Substitutions in a nanobody against a DUF3850 domain-containing protein

The target is a DUF3850 domain-containing protein, or one domain of it: MSNTVHKKILPEYFDLVKKGIKKFELRKDEDDIQVNDFLVLDEWNGKEYTGRYVAEQVVYVLRNASQYGLMEGYCIIGFY

The starting nanobody, numbered sequentially along its chain: EVQLVESGGGLVQTGGSLRLSCTASGSISTFDYMGWYRQVPGTQYELVAGIFDSGRINYEDSVKGRFTISRDNAKNTLYLQMNSLKPEDTGMYYCAGINFRRNRDSWGQGTQVTVSS

In silico complex, binder last:
Amino acid sequence: MSNTVHKKILPEYFDLVKKGIKKFELRKDEDDIQVNDFLVLDEWNGKEYTGRYVAEQVVYVLRNASQYGLMEGYCIIGFY
Amino acid sequence: EVQLVESGGGLVQTGGSLRLSCTASGSISTFDYMGWYRQVPGTQYELVAGIFDSGRINYEDSVKGRFTISRDNAKNTLYLQMNSLKPEDTGMYYCAGINFRRNRDSWGQGTQVTVSS
Repeated sequence: MSNTVHKKILPEYFDLVKKGIKKFELRKDEDDIQVNDFLVLDEWNGKEYTGRYVAEQVVYVLRNASQYGLMEGYCIIGFY
Repeated sequence: EVQLVESGGGLVQTGGSLRLSCTASGSISTFDYMGWYRQVPGTQYELVAGIFDSGRINYEDSVKGRFTISRDNAKNTLYLQMNSLKPEDTGMYYCAGINFRRNRDSWGQGTQVTVSS
């Protein structure tokens, strides 16, 4: 069964994801997120949650890519 | 708790069609996402198709163009129309409903789909 992972997102990036322009997130790899999991991005303005969110289904996760400049312990999460 | 019951599975020849139904004991509008998953025994569950409460739909690449997910909120039912079936579509098909804020899944008991050559 798919797991659900929540992450905070600032309003400017939230808008890009909601518009379908930004189709990835670069995050510390602390949740073991997998393909077919859900990434829920909760809009947070630096002070409080705004109440808006967007849920994306994970289609790709790049890990262990320090040879390409991805800092160790981080992943890139791709979604539609 | 909303309970989900699948139906419509069966034995069908390659190239055939089946329509799966998933009927809920309550309102499916309580789910943020509903999906169909499938499993061949001894393997992990595979997401086949899903639909968000917004109406956004995702399909696994291998079923695009052959399967169609839909829902009828008035009947509290999720459907999967499966056309041009192939032997690799064989498996147990499960209906699932997810509420992202409650971190809670509802699963059906599954319906068997078997596609013979």

Every structure and outcome here comes from a prediction model, and none has been measured in the laboratory.

1. R56->Y, in the nanobody's CDR2, is predicted to diminish binding relative to the starting design. R56 forms a salt bridge with target E56, whereas the variant cannot be placed reliably on the target. Tyrosine has no positive charge to offer the glutamate, so losing the ion pair is a likely cause. The starting design remains the running best.

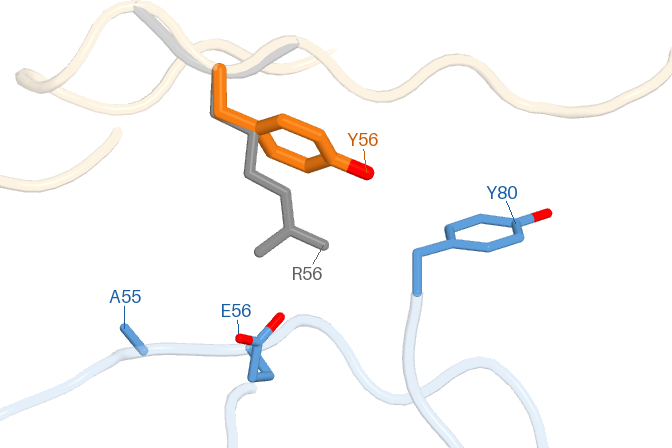
R56->Y laid onto the earlier design's pose near target A55, E56 and Y80, with the old side chain in gray, the new one in orange and target residues in blue. Here and below, any dashes link polar atoms that lie close in one sampled model; only those that persist from model to model count as bonds in the text.

2. With I98->P in CDR3, the nanobody is less likely to bind, by the model. I98 rests against the ring of target F38, and with proline there the docking becomes uncertain. Proline has a shorter reach, lacks a backbone NH and restricts the chain, so it may both weaken this hydrophobic contact and distort the base of the loop. I98 stays.

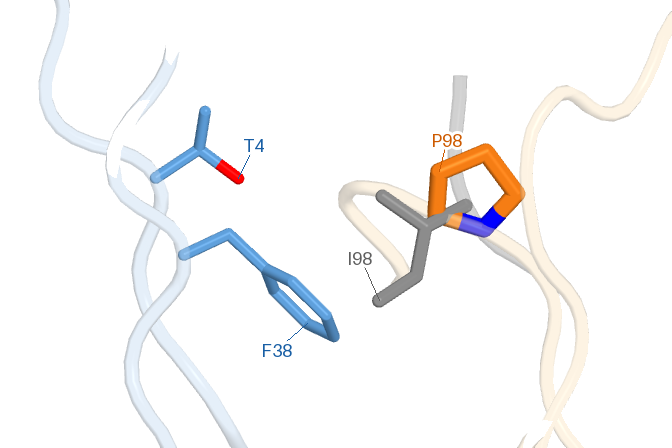
I98->P laid onto the earlier design's pose, with target T4 and F38.

3. The CDR1 substitution D32->Q is predicted to diminish binding. D32 only grazes target Y53, yet the glutamine variant has no dependable binding arrangement. Removing the negative charge could matter, but such a faint contact does not explain the result. The running best is unchanged.

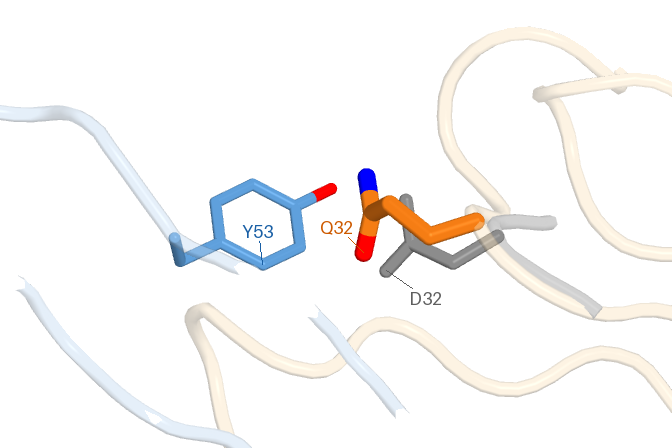
D32->Q beside target Y53.

4. N58->R, in CDR2, is predicted to boost binding. The asparagine hydrogen-bonds to target Q57, while the arginine hydrogen-bonds to target N36 and lies along Q57 and V59. Its length probably helps, since it can cover nonpolar surface and still deliver a polar tip to a partner. Target Q57 also gains a hydrogen bond from binder Y33 and close contact with both Y33 and F52. This variant becomes the running best.

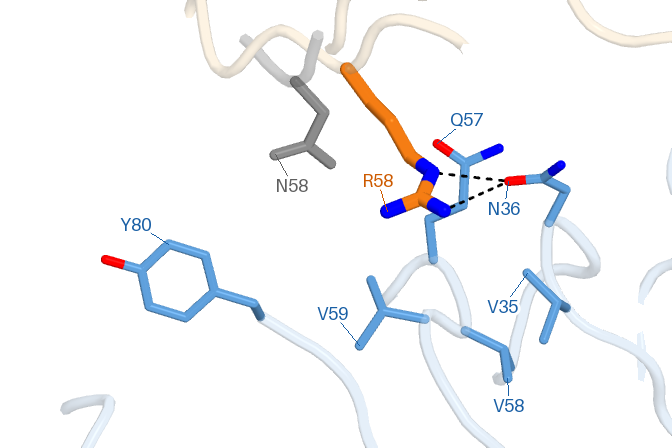
N58->R with target V35, N36, Q57, V58, V59 and Y80.

5. Combining D32->Y in CDR1 with F52->G in CDR2 gives a variant that is far less likely to bind, by the model. In the running best, D32 now hydrogen-bonds to target Y53, and F52 covers target F38, A55 and Q57. The variant finds no convincing fit. Glycine removes the whole aromatic side chain and could leave a gap, but the pair does not show how much each substitution costs. Both are dropped.

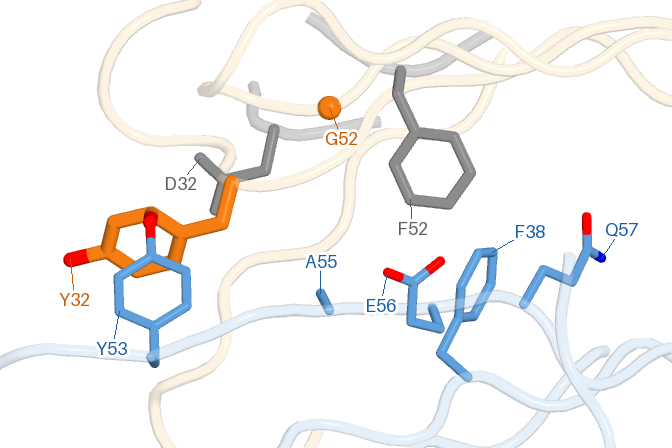
F52->G and D32->Y with target F38, Y53, A55, E56 and Q57.

6. R58->H in CDR2 is predicted to diminish binding. Histidine still touches target Q57 and meets target Y80, but the arginine's hydrogen bond to N36 and its contact with V59 are gone. Binder Y33 also stops nestling against target Q57. Like the original asparagine, histidine seems too short to span this patch, so R58 is retained.

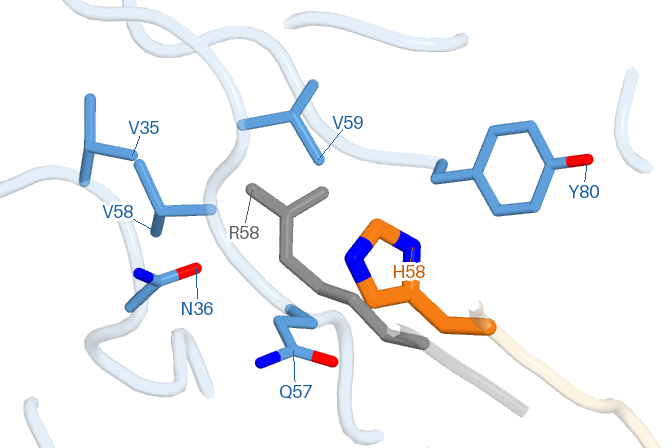
R58->H with target V35, N36, Q57, V58, V59 and Y80.

7. D32->E in CDR1 makes the nanobody more likely to bind, by the model. Both acids hydrogen-bond to target Y53, but glutamate also presses against that residue. Its extra methylene plausibly adds surface contact in this setting while preserving a carboxylate to accept the bond. E32 joins R58 in the running best.

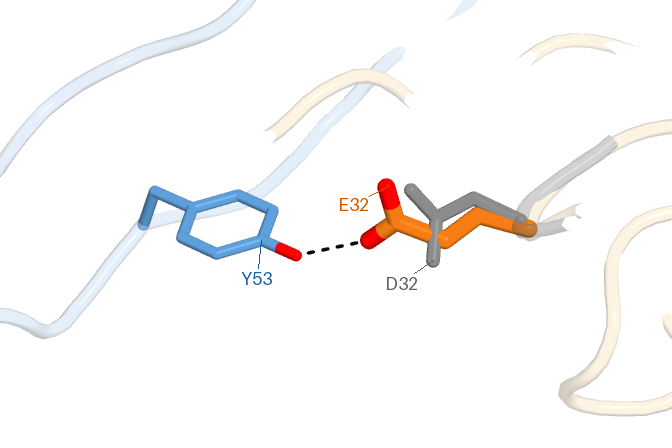
D32->E beside target Y53.

8. The CDR3 substitutions I98->F and R101->S are together predicted to diminish binding sharply. Beforehand, I98 touches target F38, while R101 leans on target Y53 and hydrogen-bonds to the backbone of target G51. Afterward, the model cannot settle on a complex. Serine is probably too short to replace the arginine's contacts, and phenylalanine changes the shape presented to F38, but their effects cannot be separated. Neither is kept.

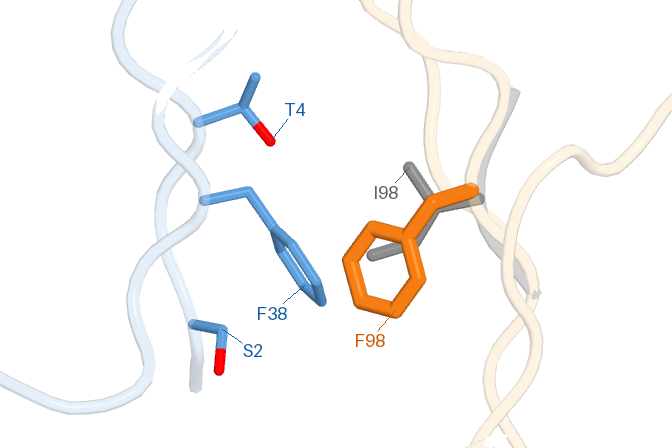
I98->F with target S2, T4 and F38.

9. I98->Y and D105->K, both in CDR3, are together predicted to boost binding. Y98 keeps the isoleucine's contact with target F38, and also touches target S2 and hydrogen-bonds to its backbone. D105 has no stable partner on the target, whereas K105 bonds to that same S2 backbone. Elsewhere, binder Y37 gains contact with target M1, and binder F52 loses contact with target A55. Long side chains that donate hydrogen bonds appear to suit the target's N-terminus, although neither substitution can be credited alone. Both enter the running best.

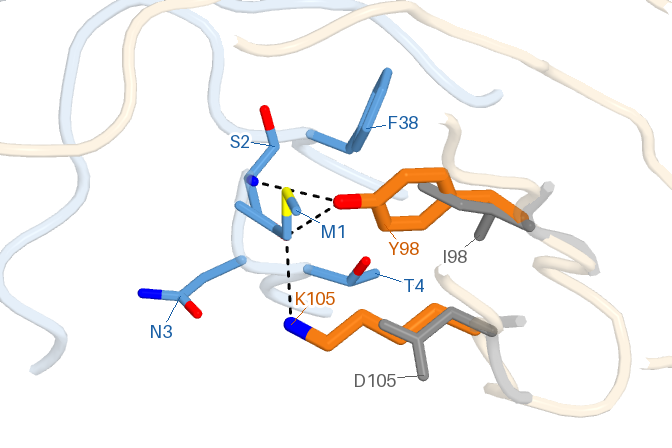
I98->Y and D105->K with target M1, S2, N3, T4 and F38.

10. Pairing T30->I in CDR1 with R104->S in CDR3 leaves predicted binding about the same. Neither position makes lasting contact with the target before or after the change, so the added hydrophobic side chain and the lost charge seem to have little to act on. The pair is not carried forward.

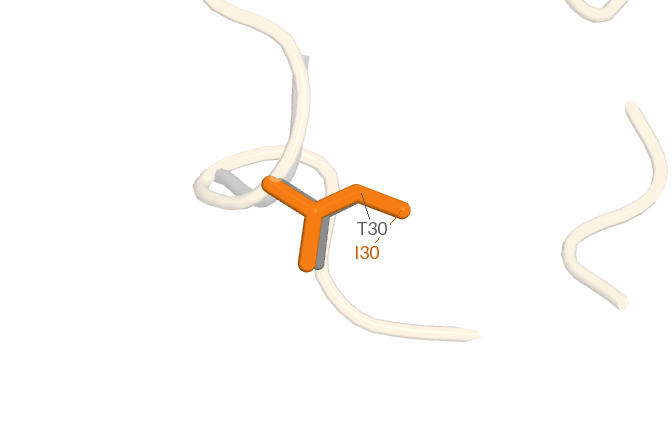
T30->I, with no target residue close enough to be drawn.

11. With T30->I alone, the nanobody is about as likely to bind as the running best, by the model. Neither threonine nor isoleucine engages the target from this CDR1 position. Hydrophobicity generally helps an interface only when it can be buried against a partner. T30 stays.

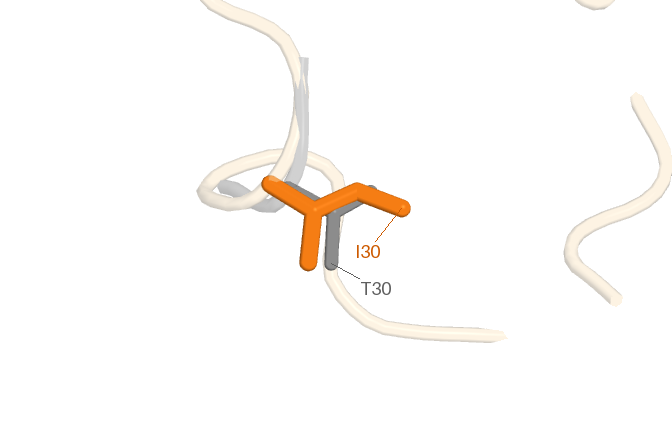
T30->I on its own, with no target residue near enough to show.

12. Y33->M in CDR1, together with F100->Y in CDR3, is predicted to diminish binding greatly. Y33 lies against target F38 and Q57 and hydrogen-bonds to Q57, while F100 sits among target T4, F38, V40 and A55. The variant has no trustworthy placement. Methionine gives up both ring and hydroxyl, and the new tyrosine may push a polar group into a largely nonpolar patch. Either could be responsible, and both are discarded.

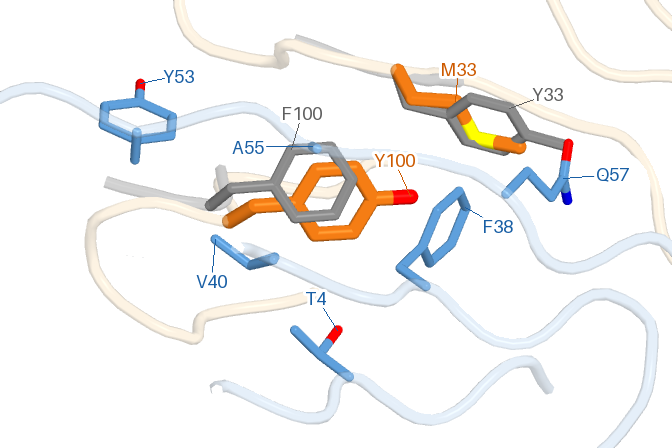
F100->Y and Y33->M laid onto the earlier design's pose, with target T4, F38, V40, Y53, A55 and Q57.

13. R104->S by itself has no clear effect on predicted binding. Neither the arginine nor the serine holds a steady contact with the target, a reminder that belonging to CDR3 does not make a residue part of the interface. The running best keeps R104.

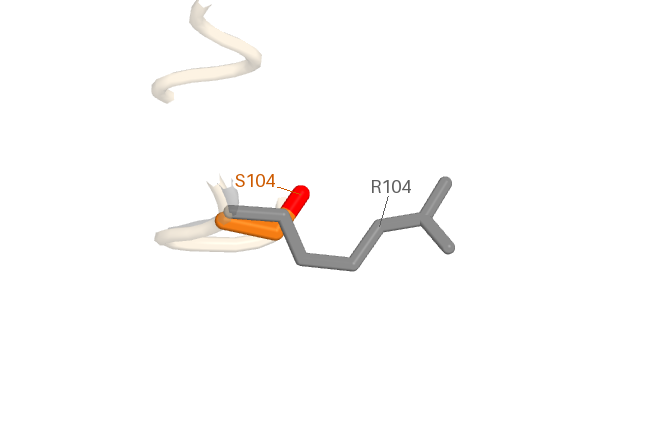
R104->S, with no target residue close enough to be drawn.

14. A variant carrying Y33->I in CDR1 and F100->S in CDR3 is much less likely to bind, by the model. It removes both the tyrosine that meets target F38 and Q57 and the phenylalanine that covers target T4, F38, V40 and A55, and no reliable complex emerges. Isoleucine cannot supply the tyrosine's hydrogen bond, and serine offers little nonpolar surface. As in variant 12, the two positions change together, so the result supports keeping the aromatic pair without showing which member matters more. Y33 and F100 remain.

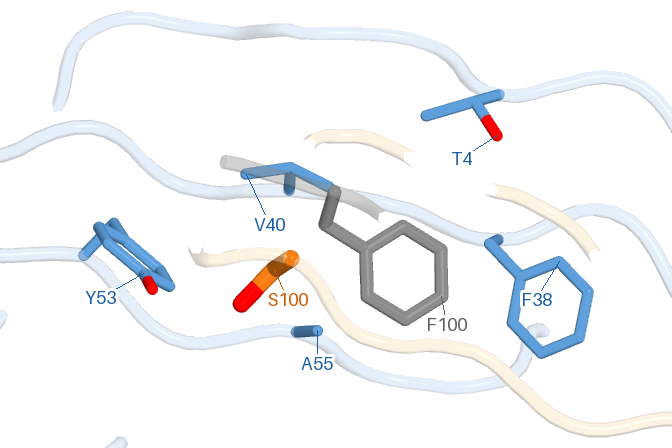
F100->S with target T4, F38, V40, Y53 and A55.

15. E32->Y in CDR1 leaves predicted binding roughly unchanged. Tyrosine gives up the glutamate's hydrogen bond to target Y53, but lies against Y53 and A55 and bonds to the A55 backbone. Binder R58 gains a bond to the backbone of target V58 while losing contact with Q57, and binder F52 loses contact with target F38. These gains and losses appear to balance, and E32 stays. Tolerance of Y32 here points to F52->G as the likelier problem in variant 5, though the backgrounds differ.

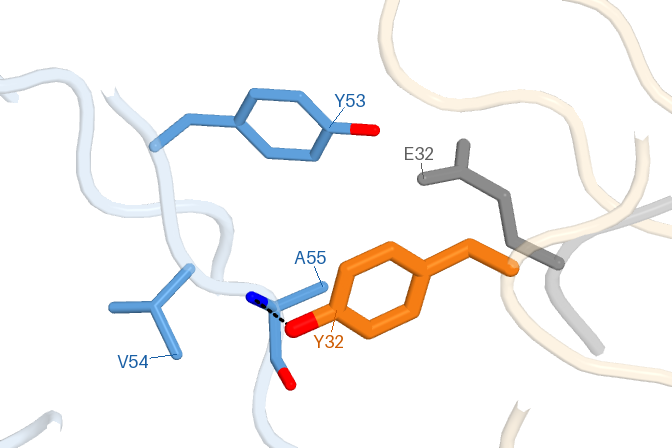
E32->Y with target Y53, V54 and A55.

16. The model rates E32->I, at the same CDR1 position, as less likely to bind. Glutamate both touches and hydrogen-bonds to target Y53, whereas isoleucine only brushes it. A branched, nonpolar side chain seems unable to provide either the acid's bond or the tyrosine's alternative contacts. The running best is retained.

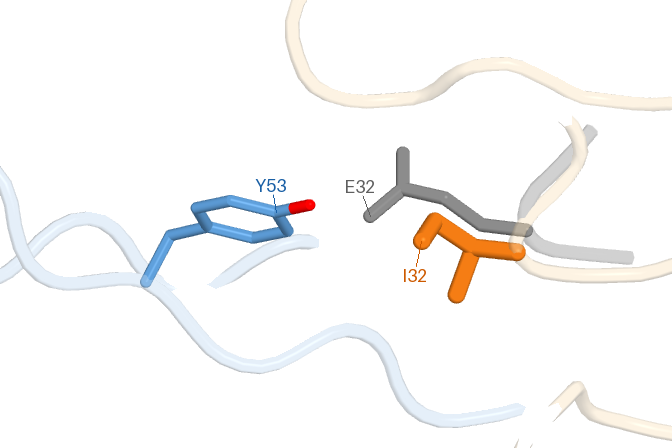
E32->I beside target Y53.

17. E32->D, which restores the original CDR1 residue, is predicted to make little difference to binding. Aspartate now both hydrogen-bonds to target Y53 and rests against it, as glutamate does, although binder R58 loses contact with target Q57. The advantage of glutamate in variant 7 may therefore depend on the surrounding design, which has since acquired Y98 and K105. E32 is kept.

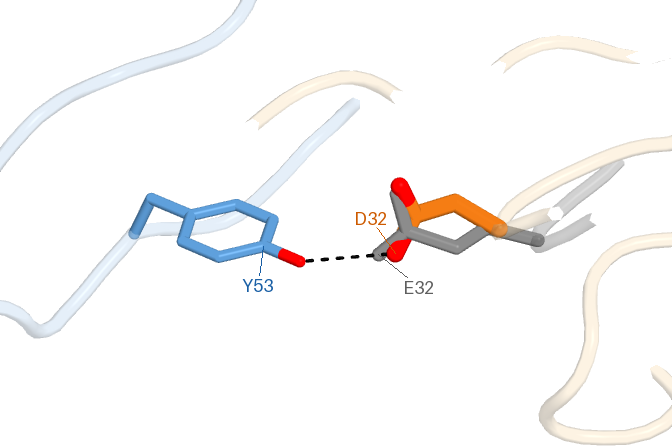
E32->D beside target Y53.

The overall best is variant 9, which carries D32->E, N58->R, I98->Y and D105->K. It has a confidently modelled interface and is far more likely to bind than the starting design, by the model.

Its sequence is: EVQLVESGGGLVQTGGSLRLSCTASGSISTFEYMGWYRQVPGTQYELVAGIFDSGRIRYEDSVKGRFTISRDNAKNTLYLQMNSLKPEDTGMYYCAGYNFRRNRKSWGQGTQVTVSS

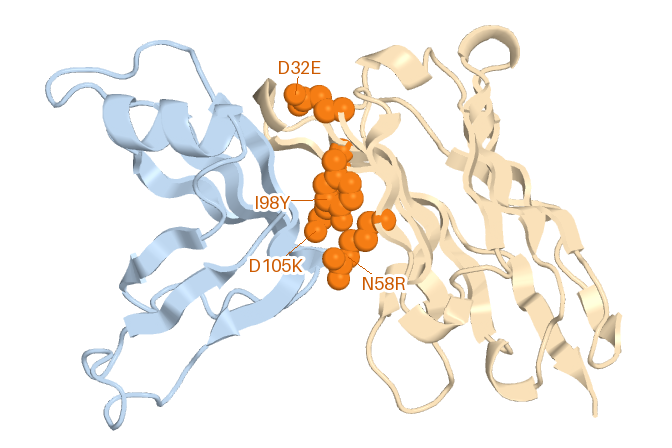
The whole final complex, with the target in pale blue, the binder in pale orange and the side chains that differ from the start as orange spheres.

For this target, the predictions favor an aromatic cluster around its F38, supplied by binder Y33, F52, Y98 and F100. F100 extends over target T4, V40 and A55, while Y33 and F52 also engage target Q57. The evidence for these rings comes from modelled contacts and paired substitutions, so their individual contributions remain uncertain.

Around that cluster, the predictions favor long polar side chains with specific partners: binder R56 for the salt bridge to target E56, and binder R58 to reach target N36, Q57 and V59. Target Y53 is met by binder R101 and by position 32, where glutamate, aspartate and tyrosine do about equally well in the final background. At the target's N-terminus, binder Y98 and K105 together hydrogen-bond to the S2 backbone, while framework residues Y37, Y45, Y94 and W107 gather around target M1.

The predictions argue against tyrosine at binder position 56, shorter side chains at 58, proline at 98, and glutamine or isoleucine at 32. They also counsel caution in replacing Y33, F52, F100 or R101, since every paired change involving them greatly diminishes predicted binding. Binder positions 30 and 104 make no steady contact with the target, and the substitutions tried there offer no predicted gain.